Interviewer: The target is holo-[acyl-carrier-protein] synthase from Bifidobacterium: MLGLGHDVVDVGAFAEQLEMPGTRMTRLFSARECRQASLRASIKHDGEALHLAAKWAAKESVVKAWCEALVGRGITERPYTVDDTPWSRIEIVDDATGCPRVVMAAEVHVELCRSLAVTESAEPVWHVSISHDGGIASAVAVLDMRE

The starting nanobody is: QVQLVESGGGLVQAGDSLRLSCAASGRIFSNDLMGWFRQALGKEREFVAVILWSGGVTYYTDSVKGRFTISRDNAKNTVYLQMNSLKPEDTAVYYCARDTTYRTGRLSRPESYDYWGQGTQVTVSS

Co-folded model of the target and the binder:
């Protein structure tokens, strides 16, 4: 295990930020993520903001796990700045069974591999789990290495 | 000190294939990026493809994905661009690029690369 990240999002506060005039919060998500959040909200008769908050908690957890992996390897270089993080290209999408998966765009995956100095025989892999209850969305992400 | 030499360009017809080569004069290190850019007459240099030297992970611009393949031969310090199903729109001077300095940000930006080849012309007639 290279890194572990955890994040908690207040769904009410997240929803308020989504509704602010001029918000940039929708830029945090891909079109696919937005469609899945809308579909889930429709099926469960709850709010789209809840499902986007859950994906946001997972994206934050992924970045935290990535940072921990770099720290644990003594690497001080970071591939992205706070303002430059490609949140919509670090996707949290449901697979065929409804489980959340981390899907990185190819450009981000190259940066991940380069930042960790990955060798030809190694492949970084992501694990993510999400829960929400009581107005809180929570996610855990694990960055691991398959040899 | 590091030199990049492209070869394999030429005149071909639409639908043909070409393979470009880029030989480096020195050792390519595991954390280097090697890539291809192209510049059509009157246009800005645009990103085509990149490969991380160790591990072989790749990234392509959308217009060439599925048609072009970047690869490398570690023993020869050479990167290749296999170009299939060529179109007149692929006509350009193709440049090999290398980044040895590890920069954060965009792999598709020419400014991210510190070494360049002289270019090789690819012309695709209709």
């Amino acid at each position: 295990m290279l890194g572990l990240g955890h994040d908690v999002v207040d769904v009410g506060a997240f929803a308020e930020q989504l509704e602010m005039p001029g918000t940039r919060m929708t830029r945090l998500f891909s079109a696919r993520e937005c469609r899945q959040a809308s579909l889930r909200a429709s099926i469960k008769h709850d709010g789209e903001a809840l499902h986007l908050a859950a994906k946001w908690a997972a994206k934050e957890s992924v970045v935290k796990a990535w940072c921990e992996a770099l720290v644990g390897r003594g690497i001080t270089e970071r591939p992205y700045t706070v303002d430059d993080t490609p949140w919509s290209r670090i996707e949290i999408v449901d697979d065929a069974t409804g489980c959340p998966r981390v899907v990185m765009a190819a450009e981000v995956h190259v940066e991940l591999c380069r930042s960790l100095a990955v060798t030809e025989s190694a492949e970084p892999v992501w694990h993510v789990s999400i829960s929400h209850d009581g107005g809180i969305a929570s996610a855990v992400a694990v960055l691991d290495m398959r040899e | 000190q590091v030199q990049l030499v492209e070869s394999g360009g030429g005149l071909v017809q639409a639908g043909d294939s070409l393979r470009l080569s880029c030989a480096a004069s020195g050792r390519i290190f595991s954390n280097d990026l090697m890539g291809w850019f192209r510049q059509a007459l009157g246009k800005e240099r645009e990103f085509v493809a990149v490969i991380l030297w160790s591990g072989g992970v790749t990234y392509y611009t959308d217009s060439v994905k599925g048609r072009f393949t970047i690869s490398r031969d570690n023993a020869k310090n050479t990167v290749y661009l296999q170009m299939n199903s060529l179109k007149p729109e692929d006509t350009a001077v193709y440049y090999c690029a290398r980044d040895t300095t590890y920069r954060t940000g965009r792999l598709s930006r020419p400014e991210s690369y510190d070494y360049w080849g002289q270019g090789t012309q690819v012309t695709v007639s209709s």

Designer: Every structure and outcome here is a computer prediction, and none comes from a laboratory measurement.

Interviewer: Numbering each chain sequentially, what does L52P do in the nanobody's CDR2?

Designer: Computed binding goes down. Leucine rests against the target's C113 and R114, while the mutant has no reliable placement. Proline probably covers less of that helix and constrains the backbone.

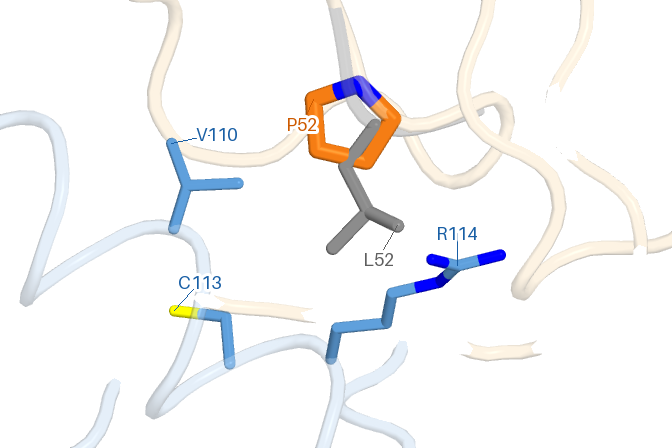
L52P is overlaid on the earlier pose near C113 and R114, with the old side chain gray, the new one orange and target residues blue. Each close-up shows one of several predicted models, with close polar atoms joined by dashes; the text follows the consensus of the predictions, so the two can differ.

Interviewer: And G55D, in the same loop?

Designer: It is much less likely to bind, by the model. Glycine only grazes the target's T119 and E120, and with aspartate the pose becomes uncertain. A negative charge near E120 may be repelled.

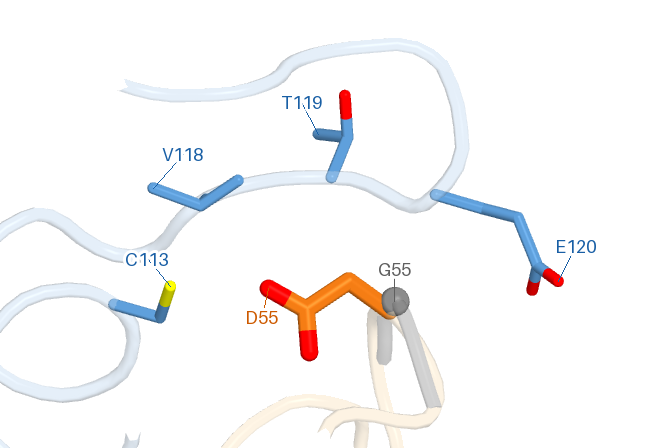
G55D is overlaid on the earlier pose near the target's T119 and E120.

Interviewer: What about L52Q?

Designer: We expect a far weaker binder. No dependable pose replaces leucine's contacts with the target's C113 and R114. Glutamine is similar in size but polar, so this patch seems to want a broad nonpolar surface.

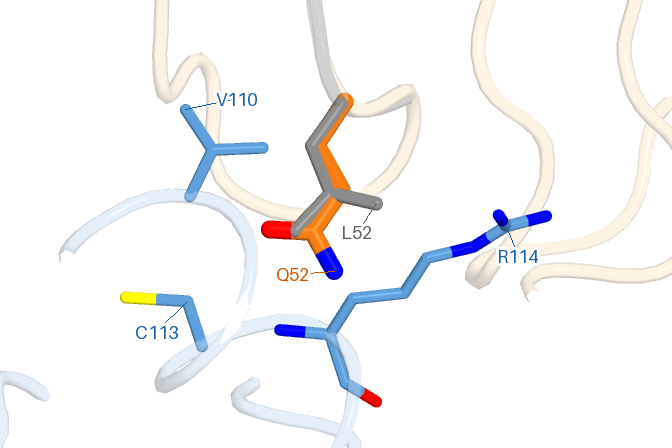
L52Q is overlaid on the earlier pose beside the target's C113 and R114.

Interviewer: How does G55E fare?

Designer: Computed binding drops steeply, and the model cannot settle on a pose. Both acids fare badly near the target's E120, which suggests repulsion, though the loop may simply need glycine's flexibility.

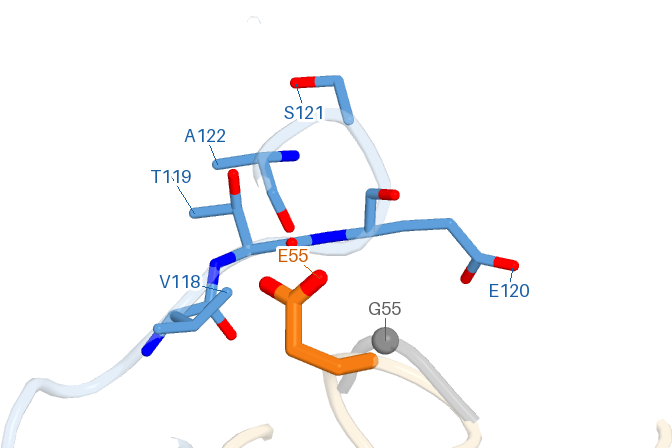
G55E is overlaid on the earlier pose near the target's V118, T119 and E120.

Interviewer: In CDR3, what happens with L107H?

Designer: The mutant is less likely to bind, by the model. Leucine lies against the target's E107, V110 and E111, and its backbone hydrogen-bonds to E107. Histidine yields no trustworthy pose; its polar ring may fit poorly against V110.

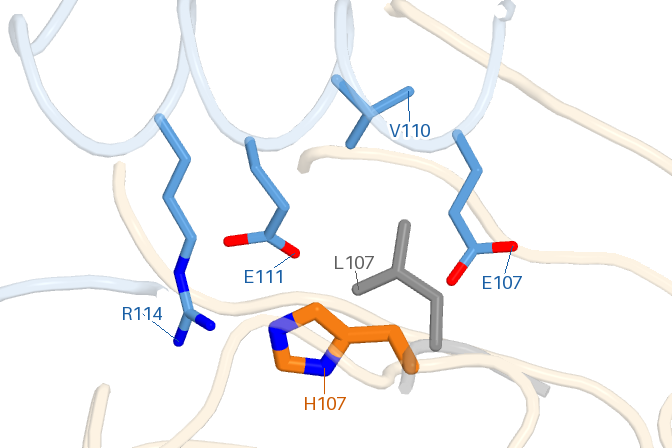
L107H is shown with the target's E107, V110 and E111.

Interviewer: And N31T, in CDR1?

Designer: That is expected to be a much weaker binder. Asparagine's backbone hydrogen-bonds to the target's R114, and the threonine mutant has no clear placement. Threonine could offer the same backbone bond, so the contacts don't explain this.

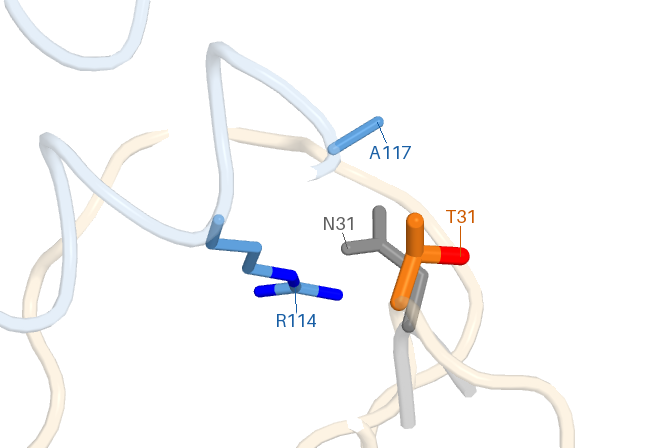
N31T is shown with the target's R114 and A117.

Interviewer: What does G105R do in CDR3?

Designer: Computed binding falls sharply. Glycine makes a backbone-to-backbone hydrogen bond with the target's P79, whereas arginine leaves the pose unresolved. Such a close approach may leave little room for a side chain.

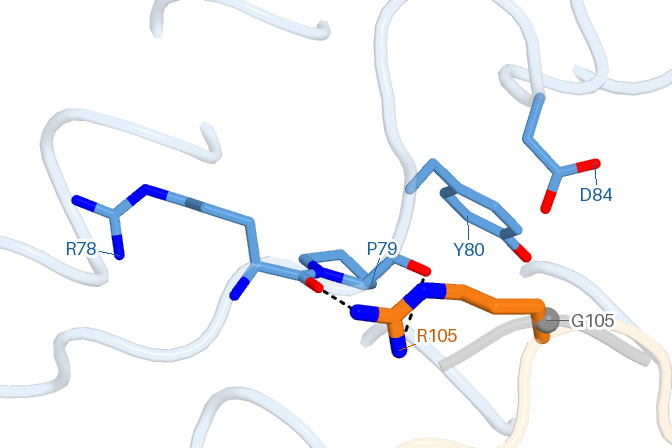
G105R is shown beside the target's R78, P79 and Y80.

Interviewer: How about Y59N, in CDR2?

Designer: The model makes it far less likely to bind. Tyrosine covers the target's A106 and E107 and hydrogen-bonds to E107. Asparagine, which gives no convincing pose, presumably lacks the ring's reach and surface.

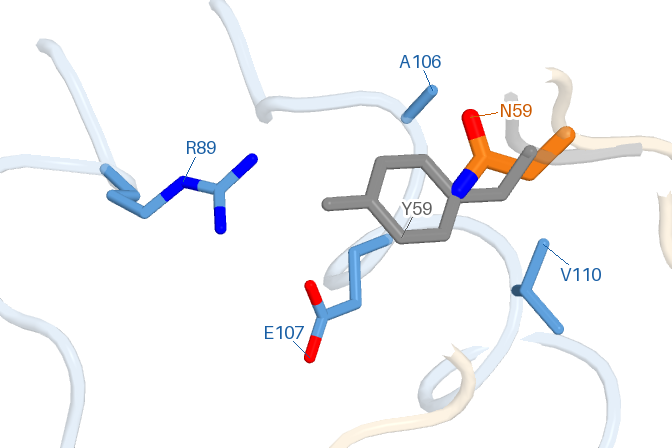
Y59N is shown with the target's A106 and E107.

Interviewer: What comes of L107V?

Designer: Computed binding goes up a great deal, and this becomes the running best. Valine keeps contact with the target's V110 and E111, and its backbone hydrogen bond moves from E107 to E111. The nanobody's R106 now meets the target's Y80, though it also nears the like-charged R89, and the nanobody's S108 hydrogen-bonds to E107. Its Y102 and T104 stop leaning on R114 and R78, respectively. A compact nonpolar side chain may let CDR3 settle better.

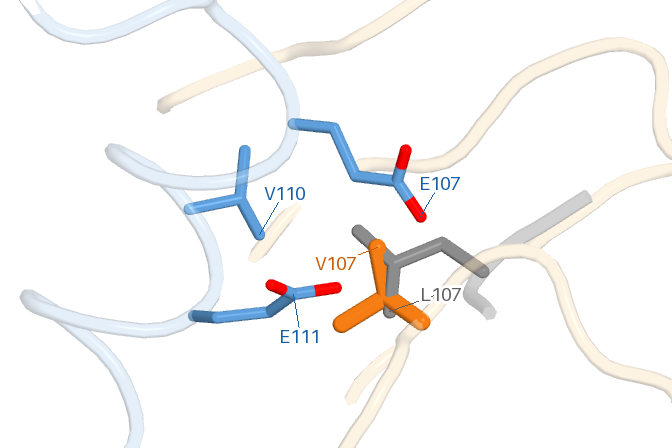
L107V is shown with the target's E107, V110 and E111.

Interviewer: With V107 in place, what does S54G do in CDR2?

Designer: It is expected to be a stronger binder, so it is the new running best. Serine's hydrogen bond to the target's V118 backbone gives way to a backbone-to-backbone bond with E120, perhaps because glycine lets the loop come closer. The nanobody's D99 and Y102 gain contact with R114, and Y102 with S115, while T104 loses a hydrogen bond to the target's R78 backbone.

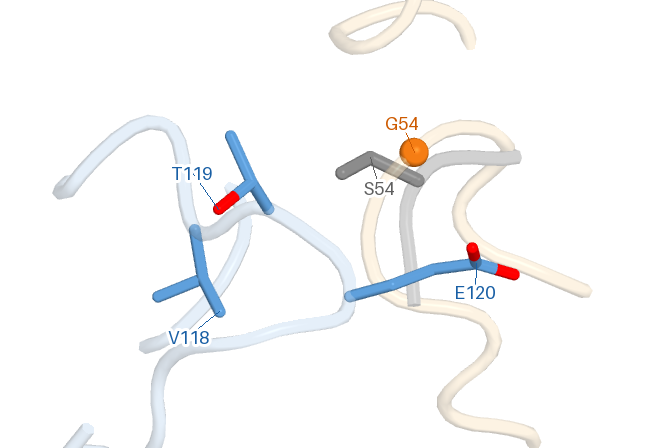
S54G is shown with the target's V118, T119 and E120.

Interviewer: And Y59E on that background?

Designer: Computed binding goes far down. Tyrosine still sits against the target's A106 and E107 in the running best, but glutamate gives no reliable pose. As with asparagine, losing the ring probably matters, and a negative charge beside E107 may add to the cost.

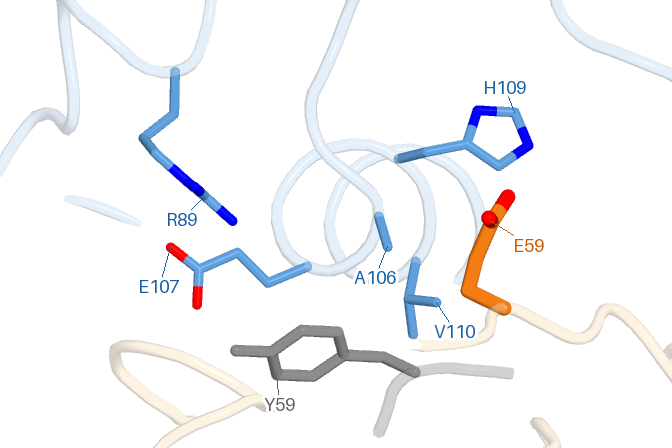
Y59E is shown with the target's A106, E107 and V110.

Interviewer: What happens with L52Y?

Designer: This mutant is more likely to bind, by the model, and takes over as the running best. Tyrosine keeps leucine's contacts with the target's C113 and R114, reaches A117, and hydrogen-bonds to the V118 backbone. The nanobody's S108 adds a backbone bond to E107, although D99 and Y102 no longer press against R114. The ring seems to supply nonpolar surface that proline and glutamine cannot, with a useful hydroxyl at its tip.

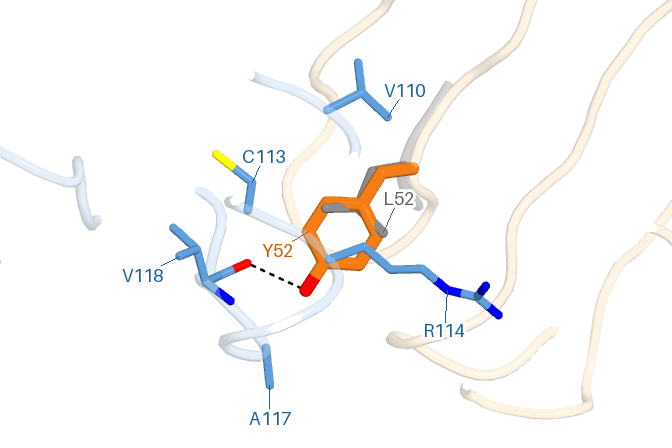
L52Y is shown with the target's C113, R114, A117 and V118.

Interviewer: What about R106S, in CDR3?

Designer: A much weaker binder is expected. Arginine lies on the target's Y80, hydrogen-bonds to the D84 backbone, and forms salt bridges with D84 and E107. Serine makes only a hydrogen bond to E107. The nanobody's R109 also loses its salt bridge to D84, and V57 its contact with the target's H109. New contacts from the nanobody's Y102 to E77 and T104 to Y80 apparently cannot compensate.

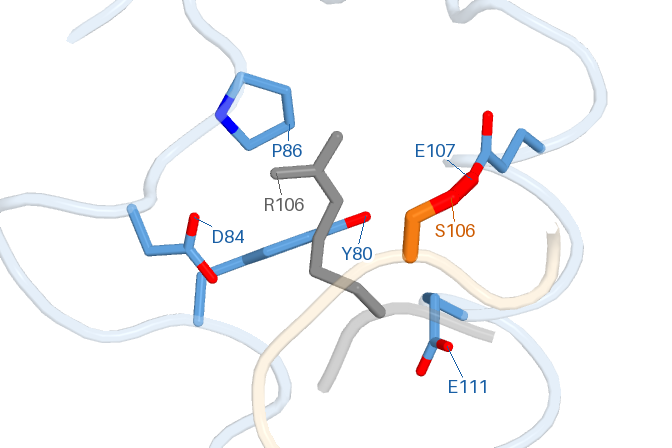
R106S is shown with the target's Y80, D84 and E107.

Interviewer: How does T58P fare in CDR2?

Designer: It is far less likely to bind, by the model, and its pose is uncertain. Threonine merely brushes the target's A106 and V110, so lost contacts explain little. Proline may distort the strand carrying the nanobody's V57 and Y59.

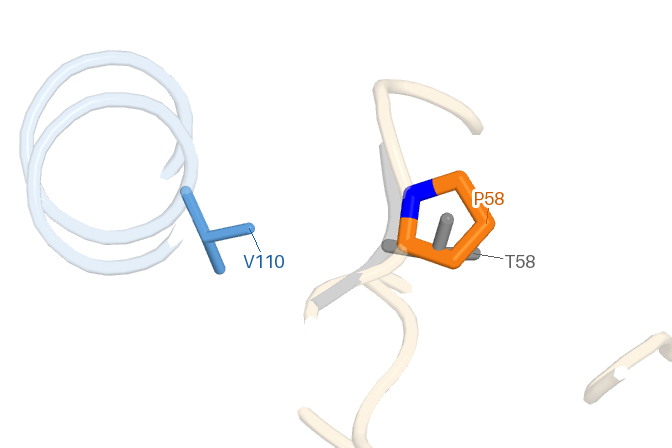
T58P is overlaid on the earlier pose near the target's V110.

Interviewer: And R106Q?

Designer: Computed binding declines steeply. Glutamine only skims the target's Y80, D84, E107 and E111, without arginine's salt bridges. The nanobody's Y59 regains its hydrogen bond to E107 and Y102 its contact with R114, but Y52 loses A117 and S108 loses its backbone bond to E107. Taken with serine, this suggests the site needs a long, positive side chain.

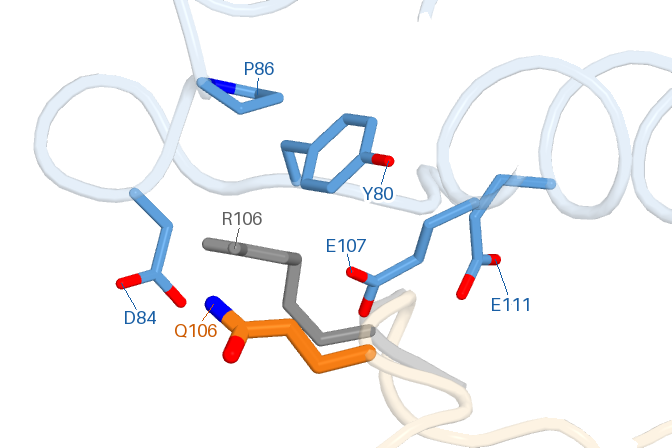
R106Q is shown with the target's Y80, D84, E107 and E111.

Interviewer: What does S108P do in CDR3?

Designer: It is expected to be a far weaker binder. Serine hydrogen-bonds to the target's E107 through both side chain and backbone, while proline makes no lasting contact. The nanobody's V57 also loses the target's H109. Proline has neither a hydroxyl nor a backbone NH to donate, which probably explains the drop.

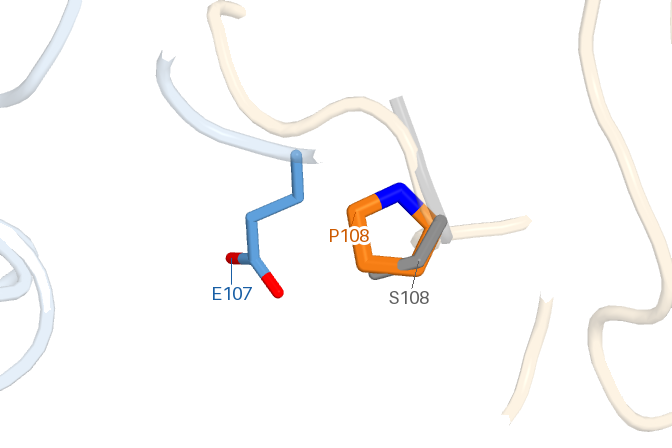
S108P is shown with the target's E107.

Interviewer: Which design is best overall?

Designer: The one carrying L107V, S54G and L52Y. The model is confident in its interface and finds it far more likely to bind than the starting nanobody.

Its sequence is: QVQLVESGGGLVQAGDSLRLSCAASGRIFSNDLMGWFRQALGKEREFVAVIYWGGGVTYYTDSVKGRFTISRDNAKNTVYLQMNSLKPEDTAVYYCARDTTYRTGRVSRPESYDYWGQGTQVTVSS

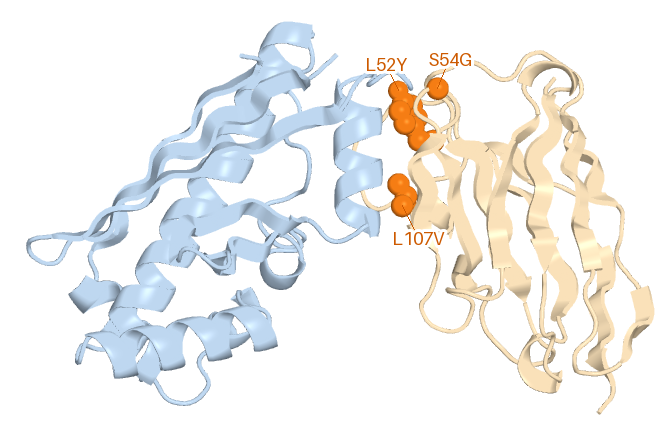
The final complex shows the target in pale blue, the nanobody in pale orange and the changed side chains as orange spheres.

Interviewer: So what does this target want from a binder?

Designer: The predictions favor covering the target's helix from A106 to R114 with nonpolar and aromatic side chains: the nanobody's Y52, V57, Y59 and a compact V107. The target's R114 is also held by the nanobody's N31 backbone, L33 and a salt bridge from D99.

They also favor positive partners for the target's acids. The nanobody's R106 bridges D84 and E107, its R109 pairs with D84, and its framework R72 with E120, while S108 hydrogen-bonds to E107. Glycine suits nanobody positions 54, 55 and 105, near the target's loops.

The mutations to avoid, by the model, are acids at nanobody positions 55 and 59, proline at 52, 58 or 108, glutamine at 52, asparagine at 59, threonine at 31, histidine at 107, arginine at 105, and neutral polar replacements for R106.